# A helical minibinder against FecR

The binder covers a patch of strands and loops on the Fec operon regulator FecR from Enterobacteriaceae. This surface offers aromatic and aliphatic side chains for packing, positively charged arginines, and loop backbone available for hydrogen bonding.

Target sequence: MTRVQAGTKGILSFSDKPLGEVIATLSRYRNGVLRCDPAVAGLRLSGTFPLKNTDAILNVIAQTLPVKIQSITRYWINISPL

Starting minibinder, 71 residues: MSAREMRLEREFLSLYKRLSAKEAKASKKLQRRIERVEDRGDKLHVKFVKGKASEREFRRMLRKMKRMLAQ

A model of the two together, with the target as the first chain:
């Protein structure tokens, strides 16, 4: 069973979680709108990340999964296929 | 989000893109007017997604964006 642990000592931990769920979780800790394209929502991510730098999590996602980070508006970011 | 809410968000995105395209070709005076409407729409969209603005408020904003495109 995969578990997400949020708010504990400022750390988010994901174990084999669908990217869509990871993005939904991150959205709660960010200003603006963060969306995940359905085409990539099923990709899997594991890791432990600091809550105070959610950009670090997005960068890791872009470096390790076949996705890109798109600024749709000033306040809306989409995670989409390459 | 509900199907209706997703449809409204898609409409917002379409209008936003069209305003951005119009802004790129507009006079300085018109550009400033479009920028203000884009900024207001963008901020209201965030509130709508987070449950801080009603569907009625959001639809009103979409109408404002449509009016700006007609100018």

All structures and binding effects here are computed rather than measured, and may be mistaken.

The binder's first helix lies against target Arg35, Ile72, Thr73 and Trp76. Its second helix spans the target segments from Arg30 to Arg35 and from Thr73 to Trp76. Each mutant is made from, and compared with, the best design so far, called the reference. All substitutions are in the binder.

## Contacts with the target's loops and strands

The first mutant changes lysine 50 to aspartate. Lys50 rests against target Gly32 and hydrogen bonds to the backbone there and at Arg30. Predicted affinity falls. The mutant has no reliable bound arrangement, perhaps because aspartate is short and cannot donate hydrogen bonds to backbone carbonyls.

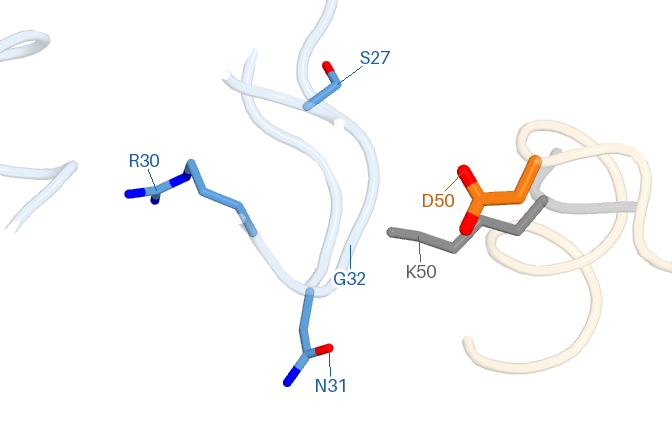
Lysine 50 to aspartate near target Ser27, Arg30, Asn31 and Gly32, with the old side chain gray, the new one orange and target residues blue. Throughout, dashed lines are the polar contacts of just the one model drawn; the text goes by what most predictions agree on, which may be fewer bonds.

Valine 46 to isoleucine enlarges a side chain that sits against target Gly32 and Tyr75. This is predicted to weaken binding greatly. The binder's placement becomes uncertain, suggesting little room for an extra carbon between these loops.

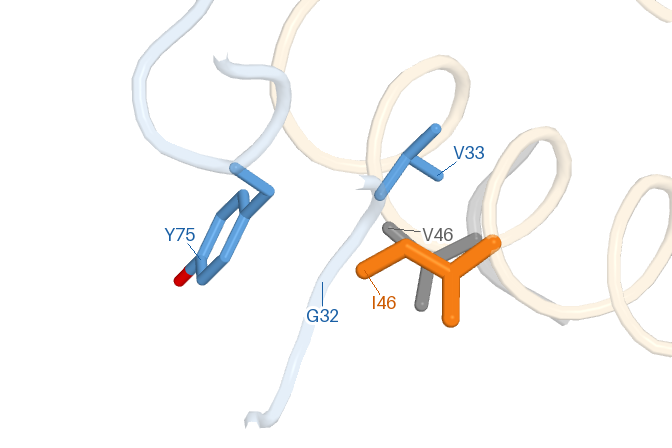
Valine 46 to isoleucine, with target Gly32, Val33 and Tyr75.

Glutamate 9 to tyrosine replaces a first-helix residue that forms a salt bridge with target Arg35 and leans on Trp76. The mutant ranks far lower. It cannot be placed with confidence, and either the lost charge or the bulky ring could be responsible.

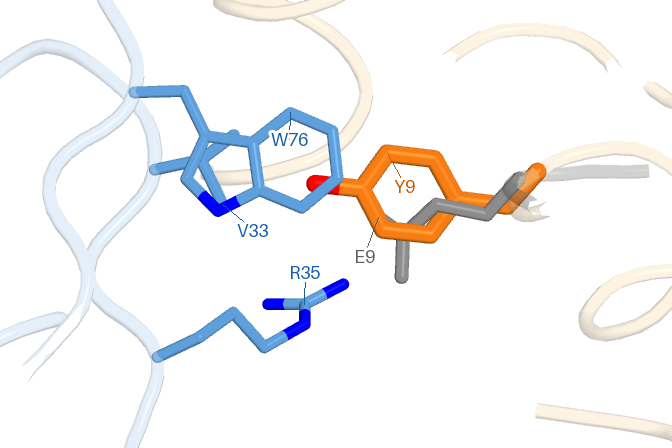
Glutamate 9 to tyrosine, laid onto the reference pose, with target Val33, Arg35 and Trp76.

A double mutant changes aspartate 42 to leucine and lysine 43 to isoleucine. Both original residues touch target Tyr75, while Asp42 also lies against Thr73 and hydrogen bonds to it and to the Arg74 backbone. The pair is predicted to impair binding. No dependable complex emerges. Leucine cannot supply those hydrogen bonds, but the effects of the two substitutions cannot be separated.

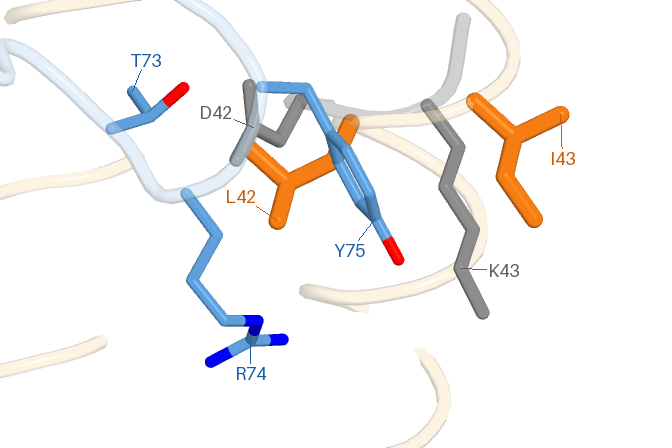
Aspartate 42 to leucine and lysine 43 to isoleucine, with target Thr73, Arg74 and Tyr75.

Lysine 50 to arginine returns to the residue that bonds to the backbone of target Arg30 and Gly32. Predicted affinity is essentially unchanged, and the starting design remains the reference. Arginine keeps the hydrogen bonds, though not the packing against Gly32. Together with the aspartate result, this suggests that the loop suits a long, positively charged donor.

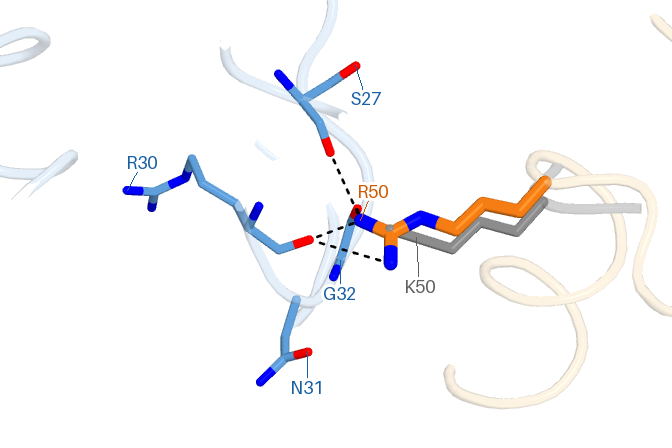
Lysine 50 to arginine, with target Ser27, Arg30, Asn31 and Gly32.

## On and off the face that meets target Ile72 to Trp76

The next mutant combines glutamate 23 to arginine in the first helix with lysine 47 to leucine in the second. Neither original residue has a persistent target contact. Predicted affinity rises, and both substitutions enter the reference. The new residues also lack persistent contacts, so the interface does not explain the gain. Altered charge distribution or helix stability might contribute, but neither substitution can be credited alone.

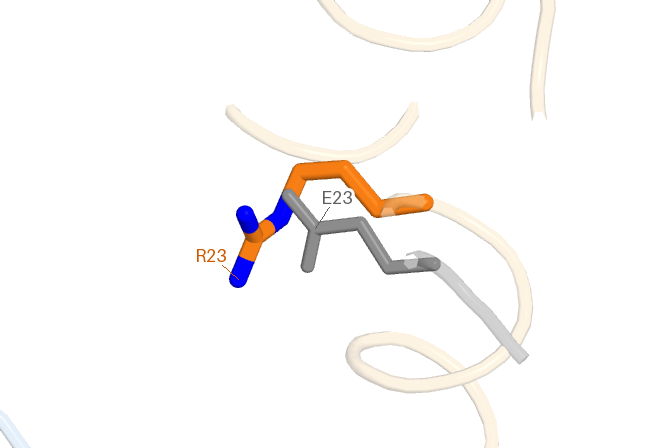
Glutamate 23 to arginine, with no target residue near enough to draw.

Aspartate 42 to glutamine alters the residue nestled against target Thr73 and Tyr75, which now hydrogen bonds to Thr73 and the backbone of Arg74 and Tyr75. Predicted affinity falls sharply. The binding geometry is left unresolved. Glutamine is polar but longer and neutral, so this result, like the earlier leucine-containing mutant, is consistent with the loop preferring a compact carboxylate.

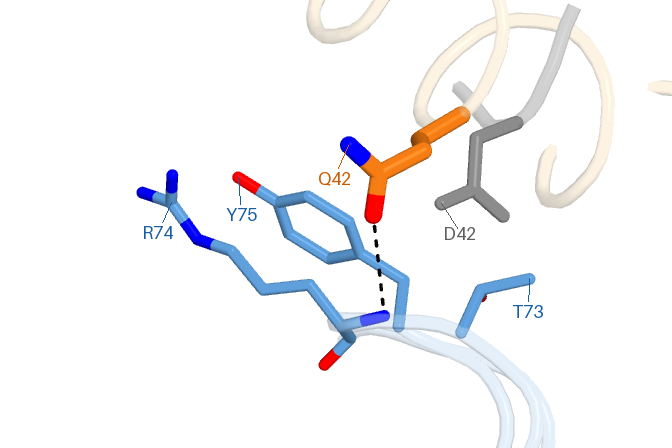
Aspartate 42 to glutamine, with target Thr73, Arg74 and Tyr75.

Leucine 13 to phenylalanine changes a first-helix contact with target Ile72 and Trp76. The mutant ranks much lower. It has no trustworthy pose, possibly because a broad, rigid ring cannot fit where the branched leucine does.

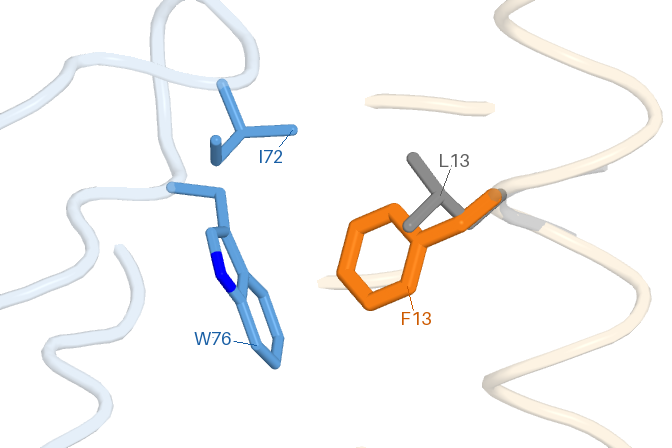
Leucine 13 to phenylalanine, with target Ile72 and Trp76.

Leucine 44 to methionine affects a second-helix residue with no lasting target contact. It is predicted to strengthen binding and is carried forward. Methionine does not steadily touch the target either, but binder Phe12 gains packing against target Thr73. The flexible side chain may let the helices settle a little differently.

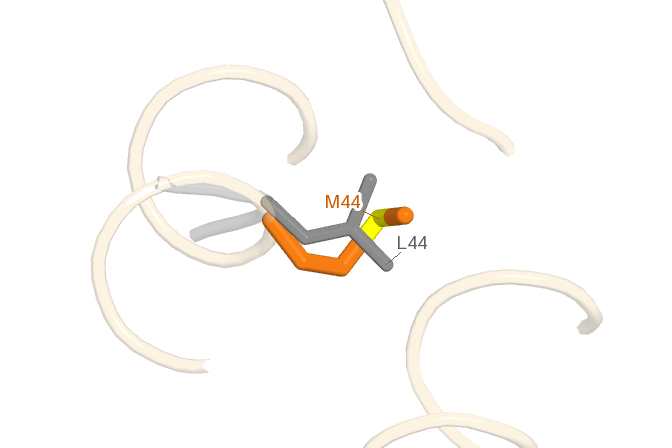
Leucine 44 to methionine, with no target residue close enough to show.

## Along the binder's second helix

Valine 49 to asparagine places an amide where valine meets target Val33. This is predicted to impair binding severely. No well-defined complex results. A likely reason is that asparagine must shed water to lie against a nonpolar side chain that offers no hydrogen bond in return.

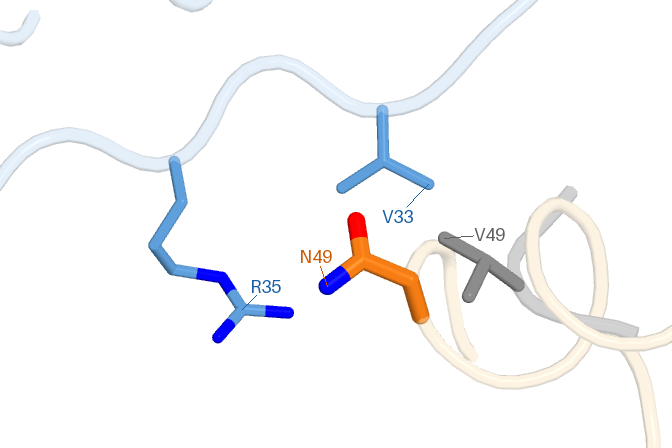
Valine 49 to asparagine, with target Val33 and Arg35.

Aspartate 39 to glutamate lengthens a residue that began in a salt bridge with target Arg74 but now only grazes Arg74 and Tyr75. The mutant ranks about level with the reference, so aspartate stays. Glutamate forms a salt bridge with Arg74 and both touches and hydrogen bonds to Tyr75. The cost of ordering and desolvating the longer side chain may cancel those gains.

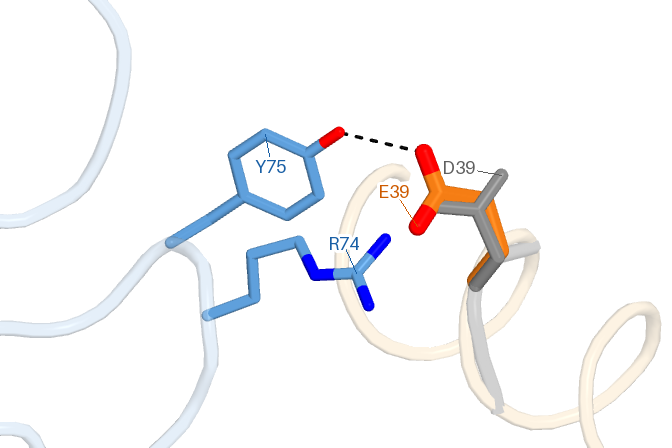
Aspartate 39 to glutamate, with target Arg74 and Tyr75.

Glutamate 38 to alanine trims the neighboring residue, which has no consistent partner on the target. The substitution is predicted to improve binding and joins the reference. Alanine has no such partner either, so direct contacts give no explanation. Its strong preference for helices is one possibility.

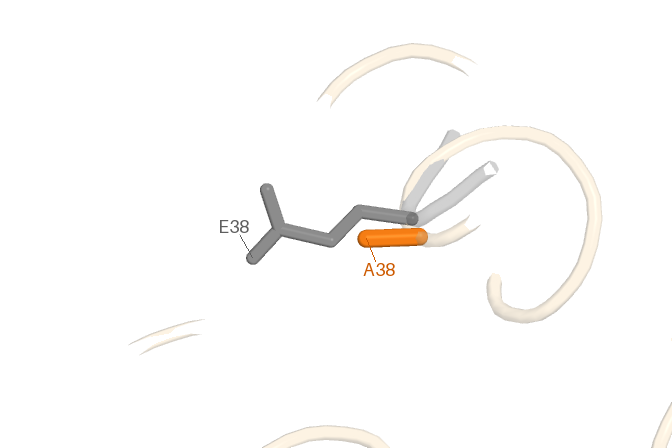
Glutamate 38 to alanine, with no target residue within drawing range.

## Around target Trp76 and Thr73

Histidine 45 to isoleucine replaces a ring lying against target Val33 and Trp76. Predicted affinity falls steeply. Isoleucine keeps the Trp76 contact but loses Val33. Binder Val46 regains packing against target Tyr75, while Asp39 and Asp42 lose their hydrogen bonds to that residue. The flat histidine ring probably bridges the strands better than a branched side chain.

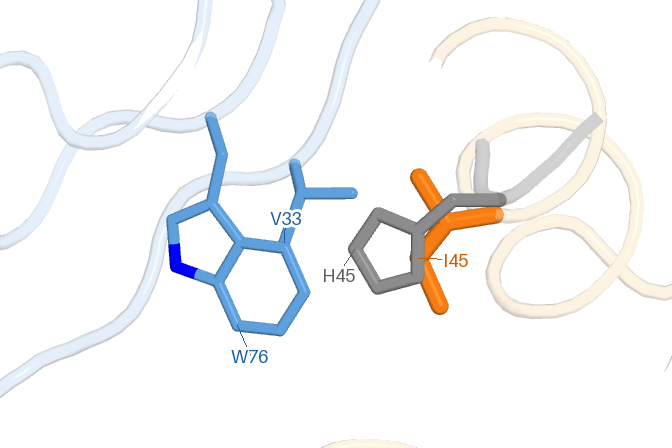
Histidine 45 to isoleucine, with target Val33 and Trp76.

Glutamate 9 to aspartate shortens the acid that pairs with target Arg35 and touches Trp76. The mutant ranks lower. Both interactions survive, and packing appears from binder Met1 and Val49 to target Arg35, and from binder Val46 to target Tyr75. However, binder Phe12 leaves target Thr73, and binder Asp39 and Asp42 lose hydrogen bonds to Tyr75 and the Arg74 backbone, respectively. The shorter acid may pull the binder toward Arg35 at the loop's expense.

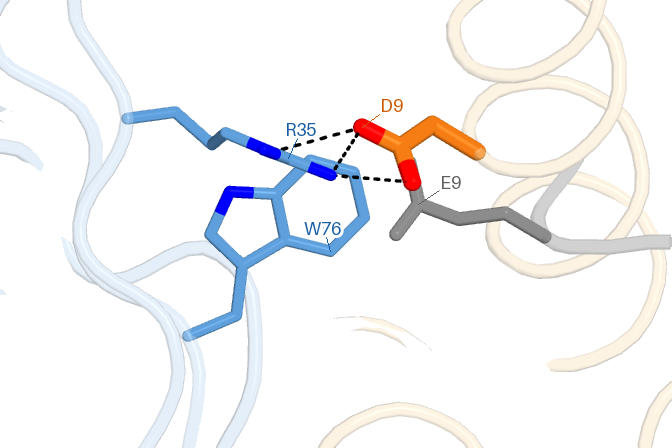
Glutamate 9 to aspartate, with target Arg35 and Trp76.

Phenylalanine 12 to methionine exchanges the ring touching target Thr73 and Trp76 for a flexible chain. This is predicted to weaken binding substantially. Methionine makes no sustained contact, and the binder shifts. Its Tyr16 reaches target Trp76, but its Asp39 and Lys43 lose interactions with Tyr75, and its Asp42 loses the bond to the Arg74 backbone. The ring appears to help set the binder's position.

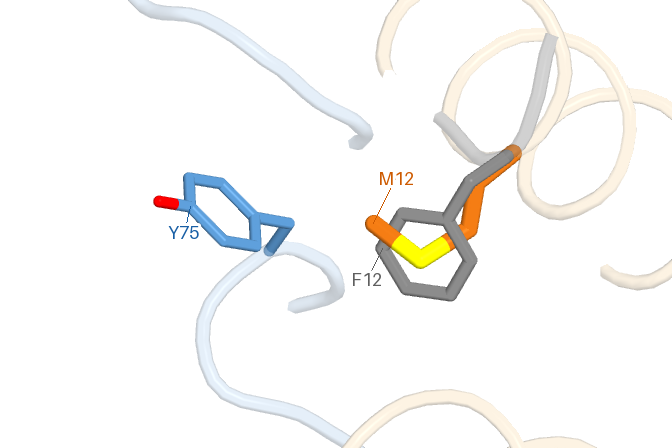
Phenylalanine 12 to methionine, with the old binder laid onto the new pose and target Tyr75 shown.

Phenylalanine 12 to tyrosine adds a hydroxyl to that same ring beside target Thr73 and Trp76. The mutant ranks far lower. Tyrosine retains only the Trp76 contact, while hydrogen bonds disappear from binder Asp39 to target Tyr75 and from binder Asp42 to the loop backbone. Taken with methionine, this suggests a need for an aromatic ring without a polar tip.

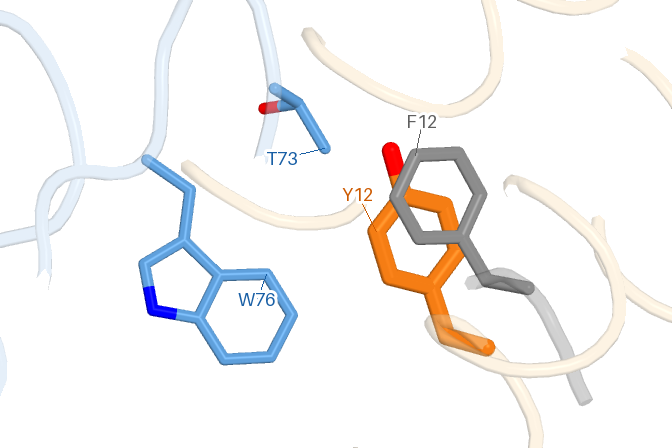
Phenylalanine 12 to tyrosine, with target Thr73 and Trp76.

Tyrosine 16 to phenylalanine removes the hydroxyl from a ring resting on target Thr73. Predicted affinity falls by a wide margin. The ring still meets Thr73, but binder Asp42 loses its bond to the target Tyr75 backbone. The hydroxyl may support the local geometry indirectly, though the contacts do not fully explain so large an effect.

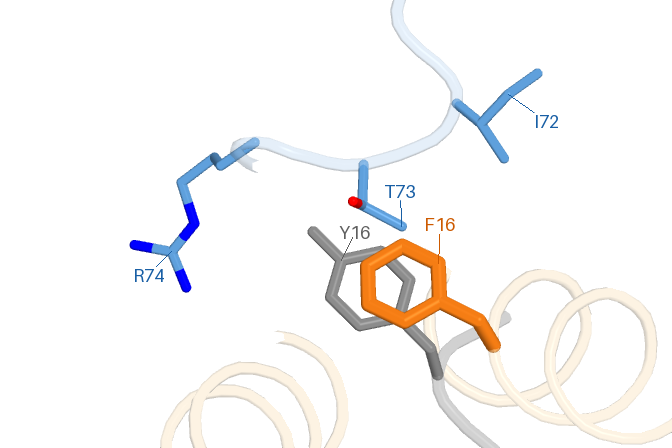
Tyrosine 16 to phenylalanine, with target Ile72, Thr73 and Arg74.

## The whole interface

The best design carries glutamate 23 to arginine, glutamate 38 to alanine, leucine 44 to methionine and lysine 47 to leucine. It ranks far higher than the start, and its interface is predicted with confidence.

Final sequence: MSAREMRLEREFLSLYKRLSAKRAKASKKLQRRIERVADRGDKMHVLFVKGKASEREFRRMLRKMKRMLAQ

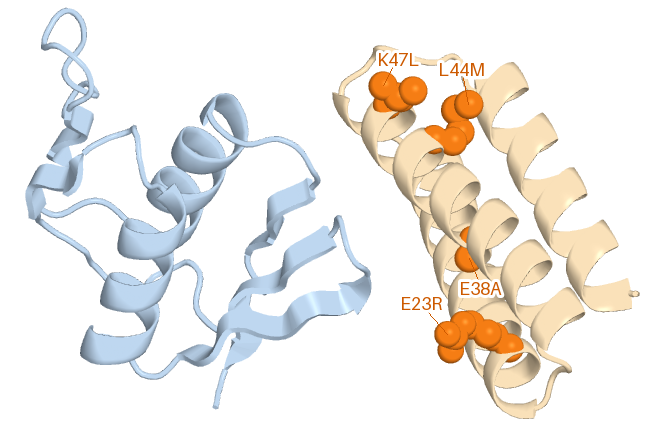
The final complex, with the target pale blue, the binder pale orange and side chains that differ from the start as orange spheres.

On the binder's first helix, the predictions favor a full-length glutamate at position 9 for target Arg35, phenylalanine at 12 for Thr73 and Trp76, leucine at 13 for Ile72 and Trp76, and tyrosine at 16 for Thr73.

On the second helix, they favor a compact aspartate at 42 for target Thr73 and the adjoining loop backbone, histidine at 45 across Val33 and Trp76, and small, nonpolar valines at 46 and 49 against Gly32 and Val33. Binder position 39 accepts either acid, and position 50 accepts lysine or arginine as a donor to the target backbone.

The predictions argue against extra bulk at binder positions 9, 13 and 46, a polar amide at 49, an acid at 50, and even seemingly conservative swaps at 9, 12, 16 and 42. Every predicted gain comes from positions without persistent target contact, so the favored approach is to preserve this closely fitted face and vary the scaffold that supports it.